Client: The site I'm looking at centres on a helix glutamate, flanked by more acidic residues and a pair of isoleucines. It belongs to an Actinomadura acyl carrier protein, and the binder is a nanobody, numbered sequentially along its chain.

Target: MQRSMDASQRAQVREIVAEILELDPEEILPASHFREDHGADSMSLIDILGSLEKEFDVSIDETELARMVSLDGVLAVLADAEAA

Starting nanobody: QVQLVESGGGLVQAGGSLRLACIASGRTSDTRAMAWFRQAPGKEREFVAAIRVLLGRTYYGESVKGRFTISRDNAKNTVYLQMNRLKPEDTAVYFCAALLSYRYPPDDPNGYDFWGQGTQVTVSS

Structure prediction before any mutation:
């Protein structure tokens, strides 16, 4: 089943990423790069994956970390994710 | 824009327990963390515990780890501090505070924009 993300859910994703990266949500532009623009490390990206699995009850393969480099990438991964 | 009201303070014997509550009202949607700080007479304000609102991560000062537990009831915008095995050194005014920015560490009082009036906790020997 295709996941449909409404504006509230996208805002929730942005807030989760912001909390983990220790940034305010408005600092995160959809295409800004977590590593290059915000100094994220590998542990932060793993934390984002795990937190999203828990909050959205989905399973995300760790190979998806390569796509989870921006907010747009994270949202795309979530849209494709299977229920846990 | 956020109002914080503490309750639950009082006098308790050493070794006892007390549960503090902090009710947040007003424009609470931007609150990113809530915390407890305490201040004994003649001392600087000390970090006690904090909880991140969204993911529920918790942080504790070294002097209270293992004895105090912070928790939050999301539906009621209420934060609790369960204080066990109380010592006379825990005697202080306990303040609830709200943090609006993820860029401040949870234990930095300078990052907290809103503060309650405080509730007295007195632990007698």
């Amino acid at each position: 089943m295709q996941r449909s993300m409404d504006a509230s859910q996208r805002a929730q994703v942005r807030e989760i990423v912001a909390e983990i990266l220790e940034l305010d949500p408005e600092e995160i532009l959809p295409a800004s790069h977590f590593r290059e623009d915000h100094g994220a490390d590998s542990m932060s990206l793993i934390d984002i994956l795990g937190s999203l699995e828990k909050e959205f009850d989905v399973s995300i393969d760790e190979t998806e970390l390569a796509r989870m480099v921006s907010l747009d990438g994270v949202l795309a991964v979530l849209a494709d994710a299977e229920a846990a | 824009q956020v109002q914080l009201v503490e309750s639950g303070g009082g006098l308790v014997q050493a070794g006892g327990s007390l549960r503090l509550a902090c009710i947040a009202s007003g424009r609470t949607s931007d609150t990113r963390a809530m915390a407890w700080f305490r201040q004994a007479p003649g001392k600087e304000r000390e970090f006690v515990a904090a909880i991140r609102v969204l993911l529920g991560r918790t942080y504790y000062g070294e002097s209270v780890k293992g004895r105090f537990t912070i928790s939050r009831d999301n539906a009621k915008n209420t934060v609790y501090l369960q204080m066990n095995r109380l010592k006379p050194e825990d005697t202080a005014v306990y303040f609830c505070a709200a943090l609006l920015s993820y860029r401040y560490p949870p234990d930095d009082p300078n990052g907290y924009d809103f503060w309650g009036q405080g509730t007295q906790v007195t632990v007698s020997s």

Consultant: That glutamate is the target's Glu19, which the nanobody meets with both CDR2 and CDR3. Every structure and outcome here is a computed prediction, untested by experiment.

Client: For the first round, evaluate lysine in place of the nanobody's Arg52, with tyrosine in place of Arg103.

Consultant: It probably underperforms the starting design by far, and no reliable pose emerges. Arg52 in CDR2 rests on target Glu19, while Arg103 in CDR3 forms a salt bridge with target Glu27. Tyrosine cannot supply that charge, though either mutation could be responsible.

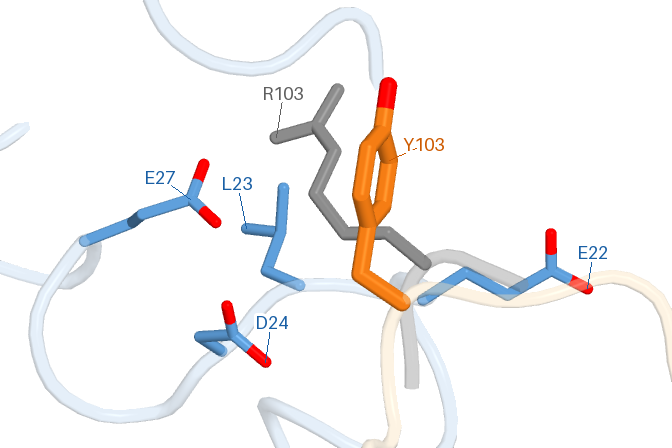
Tyrosine in place of Arg103 near target Leu23 and Glu27, with the old side chain gray, the new one orange and target residues blue. Only one of the repeated predictions is pictured each time, with dashes for its possible hydrogen bonds; the text follows the consensus of the predictions, so the two can differ.

Client: Suppose we had arginine in place of Leu54 and leucine in place of Arg57. Would binding be poorer?

Consultant: Yes, predicted to be far poorer, with no dependable pose. Leu54 lies against target Glu15 and Ile16, and Arg57 pairs with target Asp47. The swap plausibly spoils both a nonpolar contact and a salt bridge.

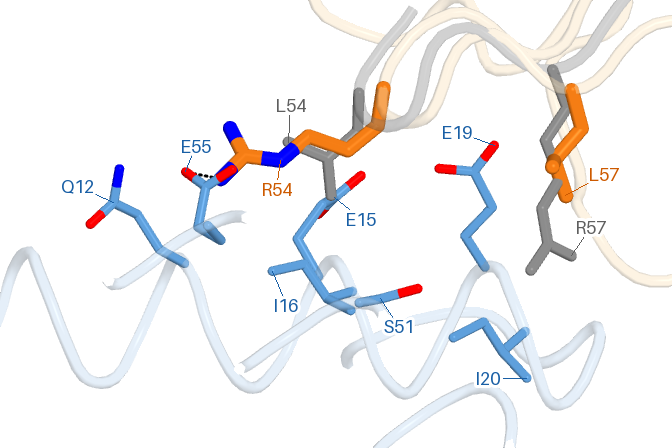
Arginine at 54 and leucine at 57, with target Glu15, Ile16 and Ser51.

Client: If you tried arginine in place of Leu55 and glutamate in place of Tyr102, what would you anticipate?

Consultant: A steep predicted decline, with the placement uncertain. Leu55 in CDR2 nestles against target Ile16 and Ile20, an awkward place for a charge. Tyr102 in CDR3 lies among target Glu15, Glu19 and Glu22, which could repel another glutamate.

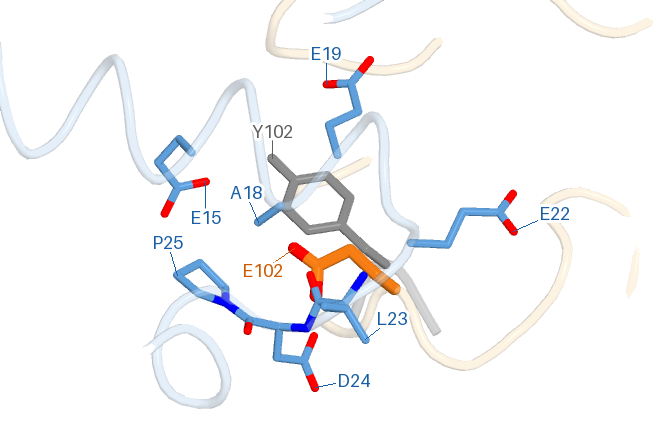
Glutamate at 102, laid onto the earlier pose near target Glu19 and Glu22.

Client: How does tryptophan in place of Leu55 compare with the current lead?

Consultant: It probably falls far short, and has no trustworthy pose. Leucine fits among target Ile16, Glu19, Ile20, Ser51 and Glu55. Tryptophan is also hydrophobic, so I suspect its size or shape.

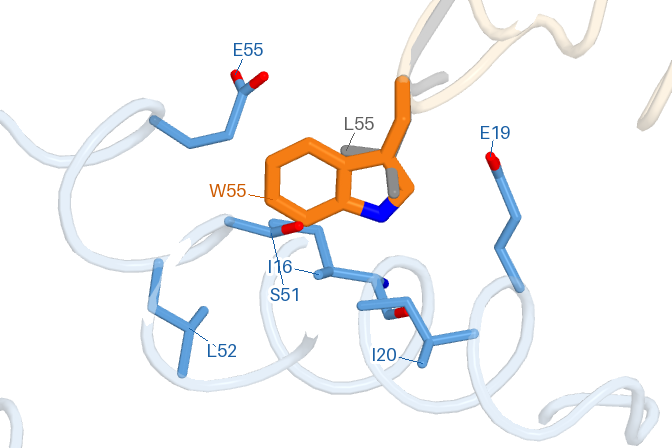
Tryptophan at 55, laid onto the earlier pose near target Ile16 and Ile20.

Client: Would lysine in place of Leu54, with isoleucine in place of Leu100, make a poorer binder?

Consultant: Yes, a much poorer one in the prediction, without a convincing pose. Leu100 in CDR3 only grazes target Asp24. Putting a charge beside target Ile16 seems the likelier problem, but the two aren't separated.

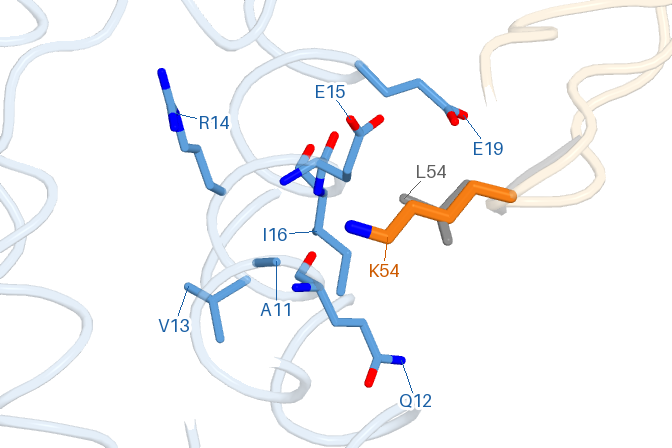
Lysine at 54, laid onto the earlier pose near target Glu15 and Ile16.

Client: What would you expect from lysine in place of Arg52 and methionine in place of Leu54?

Consultant: A predicted improvement. Lys52 stays against target Glu19 and adds a salt bridge to Glu22. Flexible Met54 keeps leucine's contacts, reaches target Gln12 and Glu19, and hydrogen-bonds to Glu19 through its backbone. Either could help, and both enter the current lead.

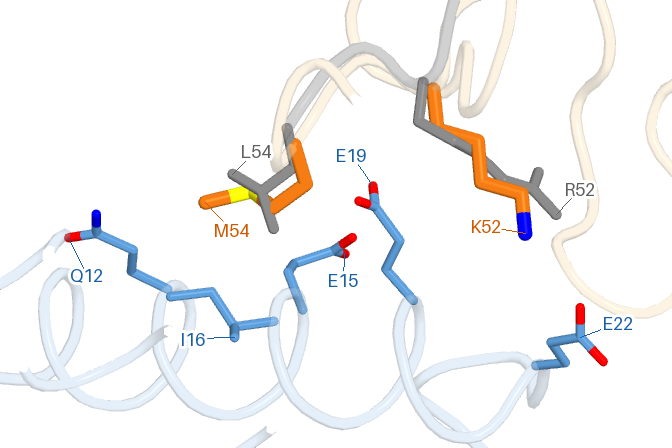
Lysine at 52 and methionine at 54, with target Ile16, Glu19 and Glu22.

Client: Evaluate threonine in place of Ser101 with arginine in place of Tyr102.

Consultant: It probably trails the current lead badly. Thr101 keeps serine's hydrogen bond to target Asp24, and Arg102 gains salt bridges to target Glu15 and Glu19. The nanobody's Leu55 loses its packing against Glu19, but the contacts hardly explain so large a drop.

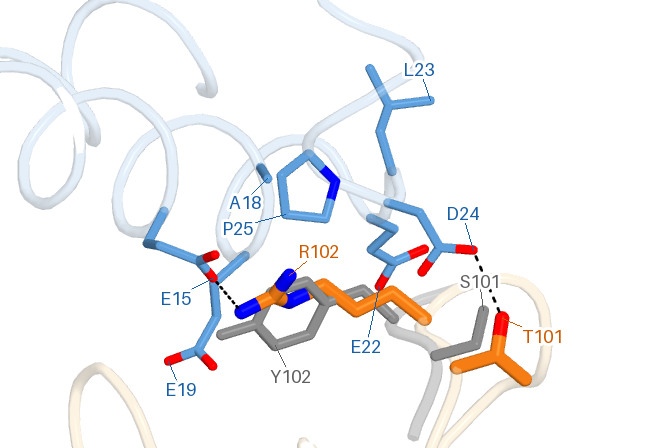
Threonine at 101 and arginine at 102, with target Glu15, Glu19 and Asp24.

Client: Suppose arginine in place of Tyr102 came alone. A poorer binder?

Consultant: Yes, poorer as modelled. The same salt bridges form, but Met54 slips off target Ile16 and Leu55 again loses packing against Glu19. The CDR3 gain may come at CDR2's expense.

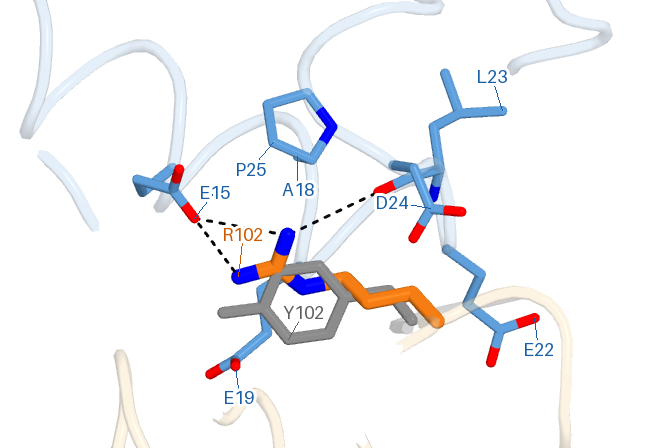
Arginine at 102, with target Glu15, Glu19 and Leu23.

Client: And if you tried isoleucine in place of Met54?

Consultant: I'd anticipate an improvement in predicted binding. Ile54 gives up target Gln12 but retains Glu15, Ile16 and Glu19. Elsewhere, the nanobody's Arg32 in CDR1 gains a salt bridge to target Glu26, while Tyr102 loses a hydrogen bond to Glu19. A stiffer, branched side chain may steady the loop. Ile54 joins the current lead.

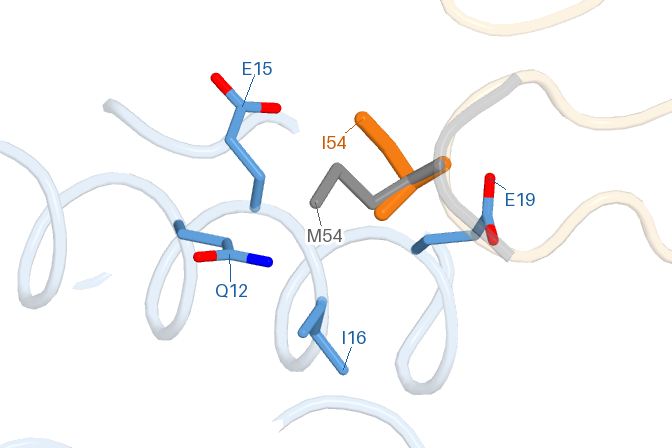
Isoleucine at 54, with target Glu15, Ile16 and Glu19.

Client: Evaluate arginine in place of Lys52 with phenylalanine in place of Ile54.

Consultant: It probably does far worse than the current lead. Arg52 lacks lysine's salt bridge to target Glu22, and Phe54 touches target Gln12 but loses both packing and the backbone hydrogen bond at Glu19. The ring may displace CDR2, though the blame could be shared.

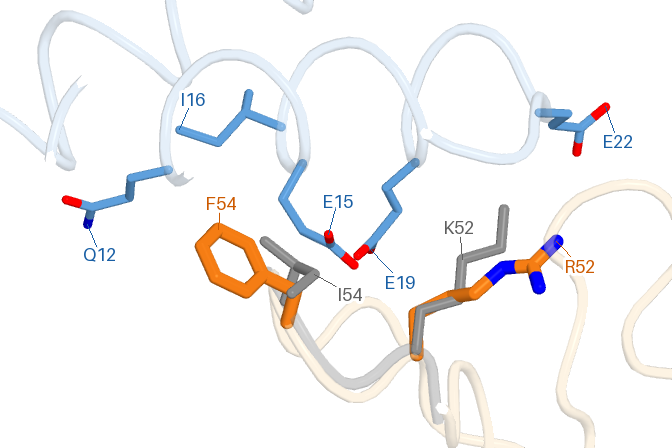
Arginine at 52 and phenylalanine at 54, with target Gln12, Glu19 and Glu22.

Client: Suppose we had arginine in place of both Leu55 and Tyr102. Would binding suffer?

Consultant: Yes, severely in the prediction, with no credible pose. Positive charge might seem apt for an acidic target, but position 55 faces the target's two isoleucines, where burying it is presumably costly.

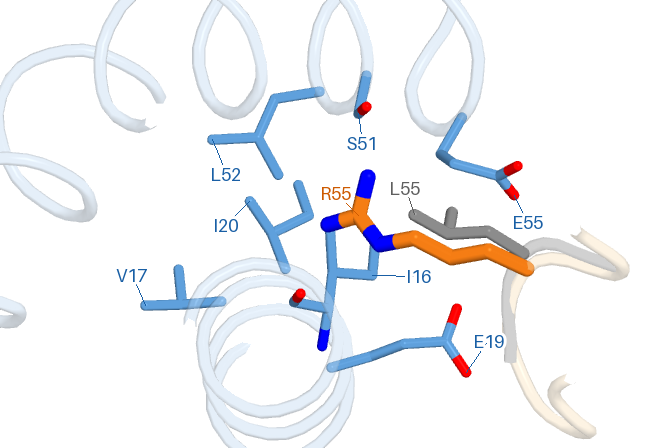
Arginine at 55, laid onto the earlier pose near target Ile16 and Ile20.

Client: What would you anticipate from leucine in place of Ile54 and lysine in place of Arg57?

Consultant: A predicted decline. Leu54 keeps isoleucine's contacts, but Lys57 holds no lasting contact, whereas arginine engages target Asp47 and Ser51. Arginine's longer reach and broad charged tip may matter, though it doesn't change alone here.

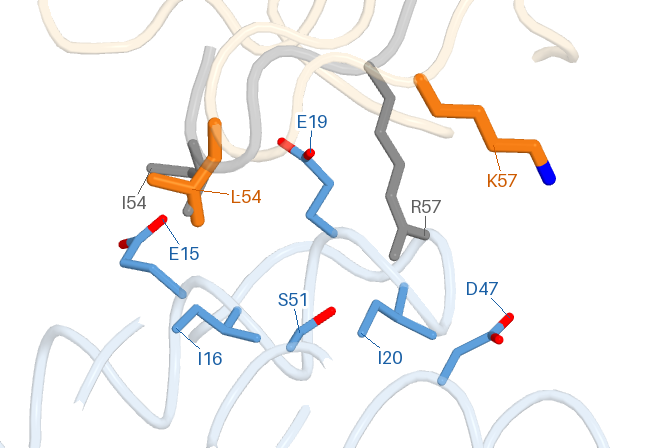
Leucine at 54 and lysine at 57, with target Ile16, Asp47 and Ser51.

Client: Evaluate threonine in place of Ser101 and arginine in place of Tyr102 on the current lead.

Consultant: It probably outperforms that design, and both mutations are kept. Thr101 preserves the hydrogen bond to target Asp24. Arg102 retains tyrosine's contacts and adds packing against target Ala18, a salt bridge to Glu19 and a hydrogen bond to Leu23's backbone. This pair fared badly alongside Met54. With Ile54, CDR2 loses no contacts, which may explain the reversal.

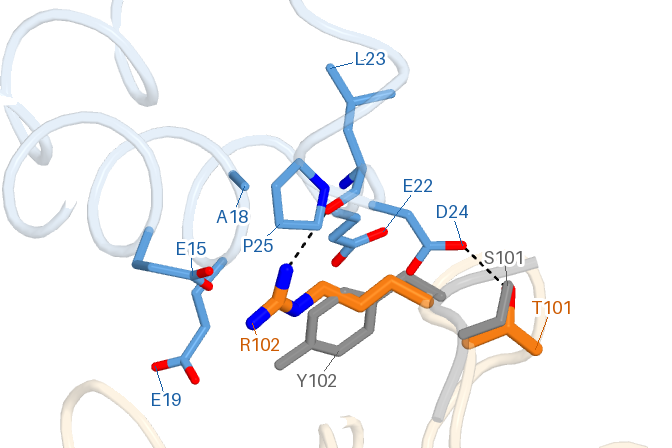
Threonine at 101 and arginine at 102, with target Glu19, Leu23 and Asp24.

Client: Suppose leucine in place of Ile54 were the only mutation. Would it bind more poorly?

Consultant: Yes, far more poorly by prediction, with no settled pose. Isoleucine sits against target Glu15, Ile16 and Glu19. Leucine manages the same contacts in an earlier variant, so the preference for isoleucine's branching seems to depend on the rest of the nanobody.

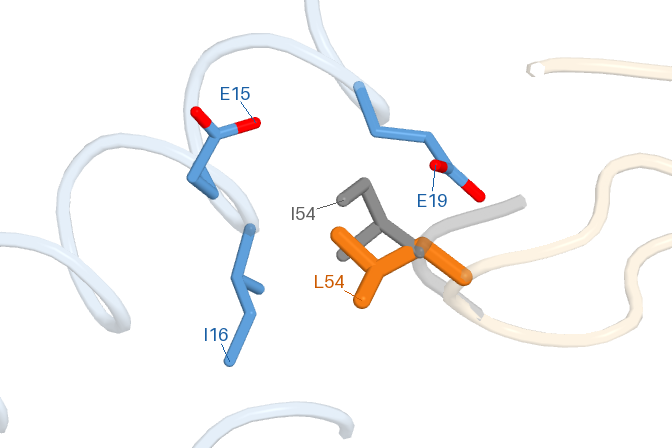
Leucine at 54, with target Glu15, Ile16 and Glu19.

Client: If you tried tyrosine in place of Lys52, what would you expect?

Consultant: A sharp predicted decline. Tyr52 still rests on target Glu19 and adds a hydrogen bond to Glu22, but Arg57 lets go of target Ser51, and Arg102 of target Ala18. Lost positive charge or added bulk could be the cause.

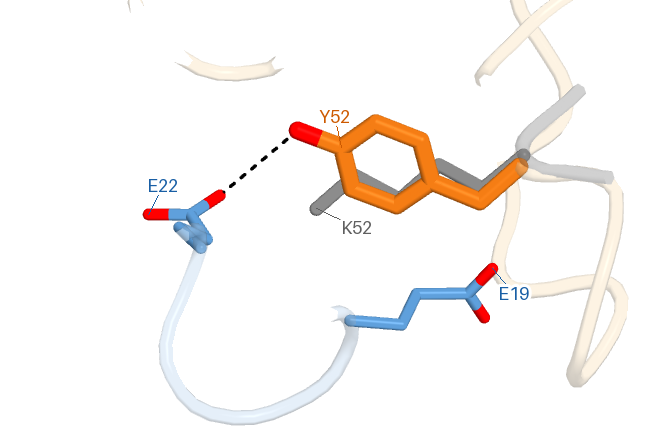
Tyrosine at 52, with target Glu19 and Glu22.

Client: How does tyrosine in place of Ile54 compare?

Consultant: It probably lags far behind the current lead, and its pose is unreliable. Isoleucine fits closely against target Glu15, Ile16 and Glu19, where an aromatic ring may be too large, as the phenylalanine variant also suggests.

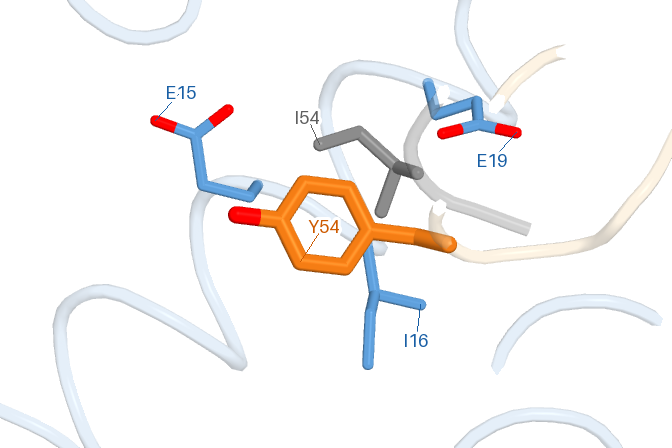
Tyrosine at 54, with target Glu15, Ile16 and Glu19.

Client: Would proline in place of Leu55 make a poorer binder?

Consultant: Yes, predicted to be much poorer, with no clear pose. Leu55 reaches target Ile16 and Ile20 and makes a backbone hydrogen bond to Glu19. Proline is shorter and lacks a backbone NH, so it could forfeit both.

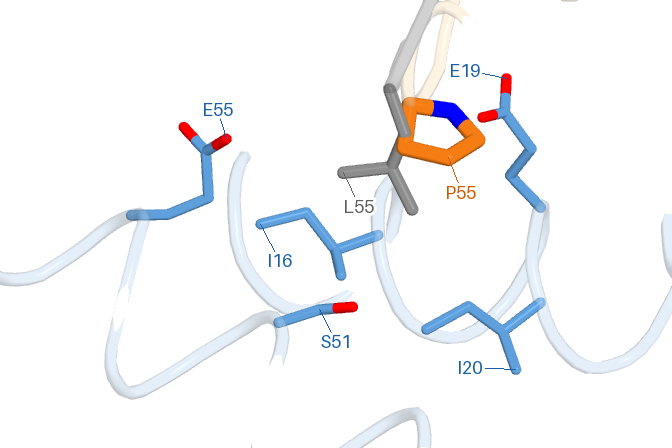
Proline at 55, laid onto the earlier pose near target Ile16, Glu19 and Ile20.

Client: Which design comes out best overall?

Consultant: The one carrying Lys52, Ile54, Thr101 and Arg102. It is predicted to bind far better than the starting nanobody, with a confidently modelled interface.

Final nanobody: QVQLVESGGGLVQAGGSLRLACIASGRTSDTRAMAWFRQAPGKEREFVAAIKVILGRTYYGESVKGRFTISRDNAKNTVYLQMNRLKPEDTAVYFCAALLTRRYPPDDPNGYDFWGQGTQVTVSS

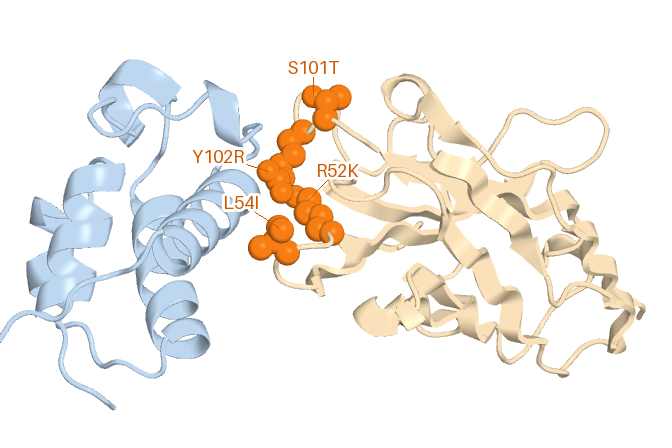
The final complex, with the target pale blue, the nanobody pale orange and the changed side chains as orange spheres.

Client: So what does this target want from a binder?

Consultant: The predictions favor surrounding its Glu19, with backbone hydrogen bonds from the nanobody's Val53, Ile54 and Leu55, packing from Lys52 and a salt bridge from Arg102. They favor medium-sized aliphatic side chains against target Ile16 and Ile20, namely isoleucine at 54 and leucine at 55.

Around that core, they favor lysine at 52, arginine at 57 for target Asp47 and Ser51, and a small hydroxyl side chain at 101 for target Asp24. Arginine at 102 is favored only in combination with Ile54 and Thr101.

They argue against charges or aromatic rings at 54 and 55, proline at 55 and tyrosine at 52. Even on this acidic surface, extra salt bridges don't appear to pay when CDR2 loses its packing.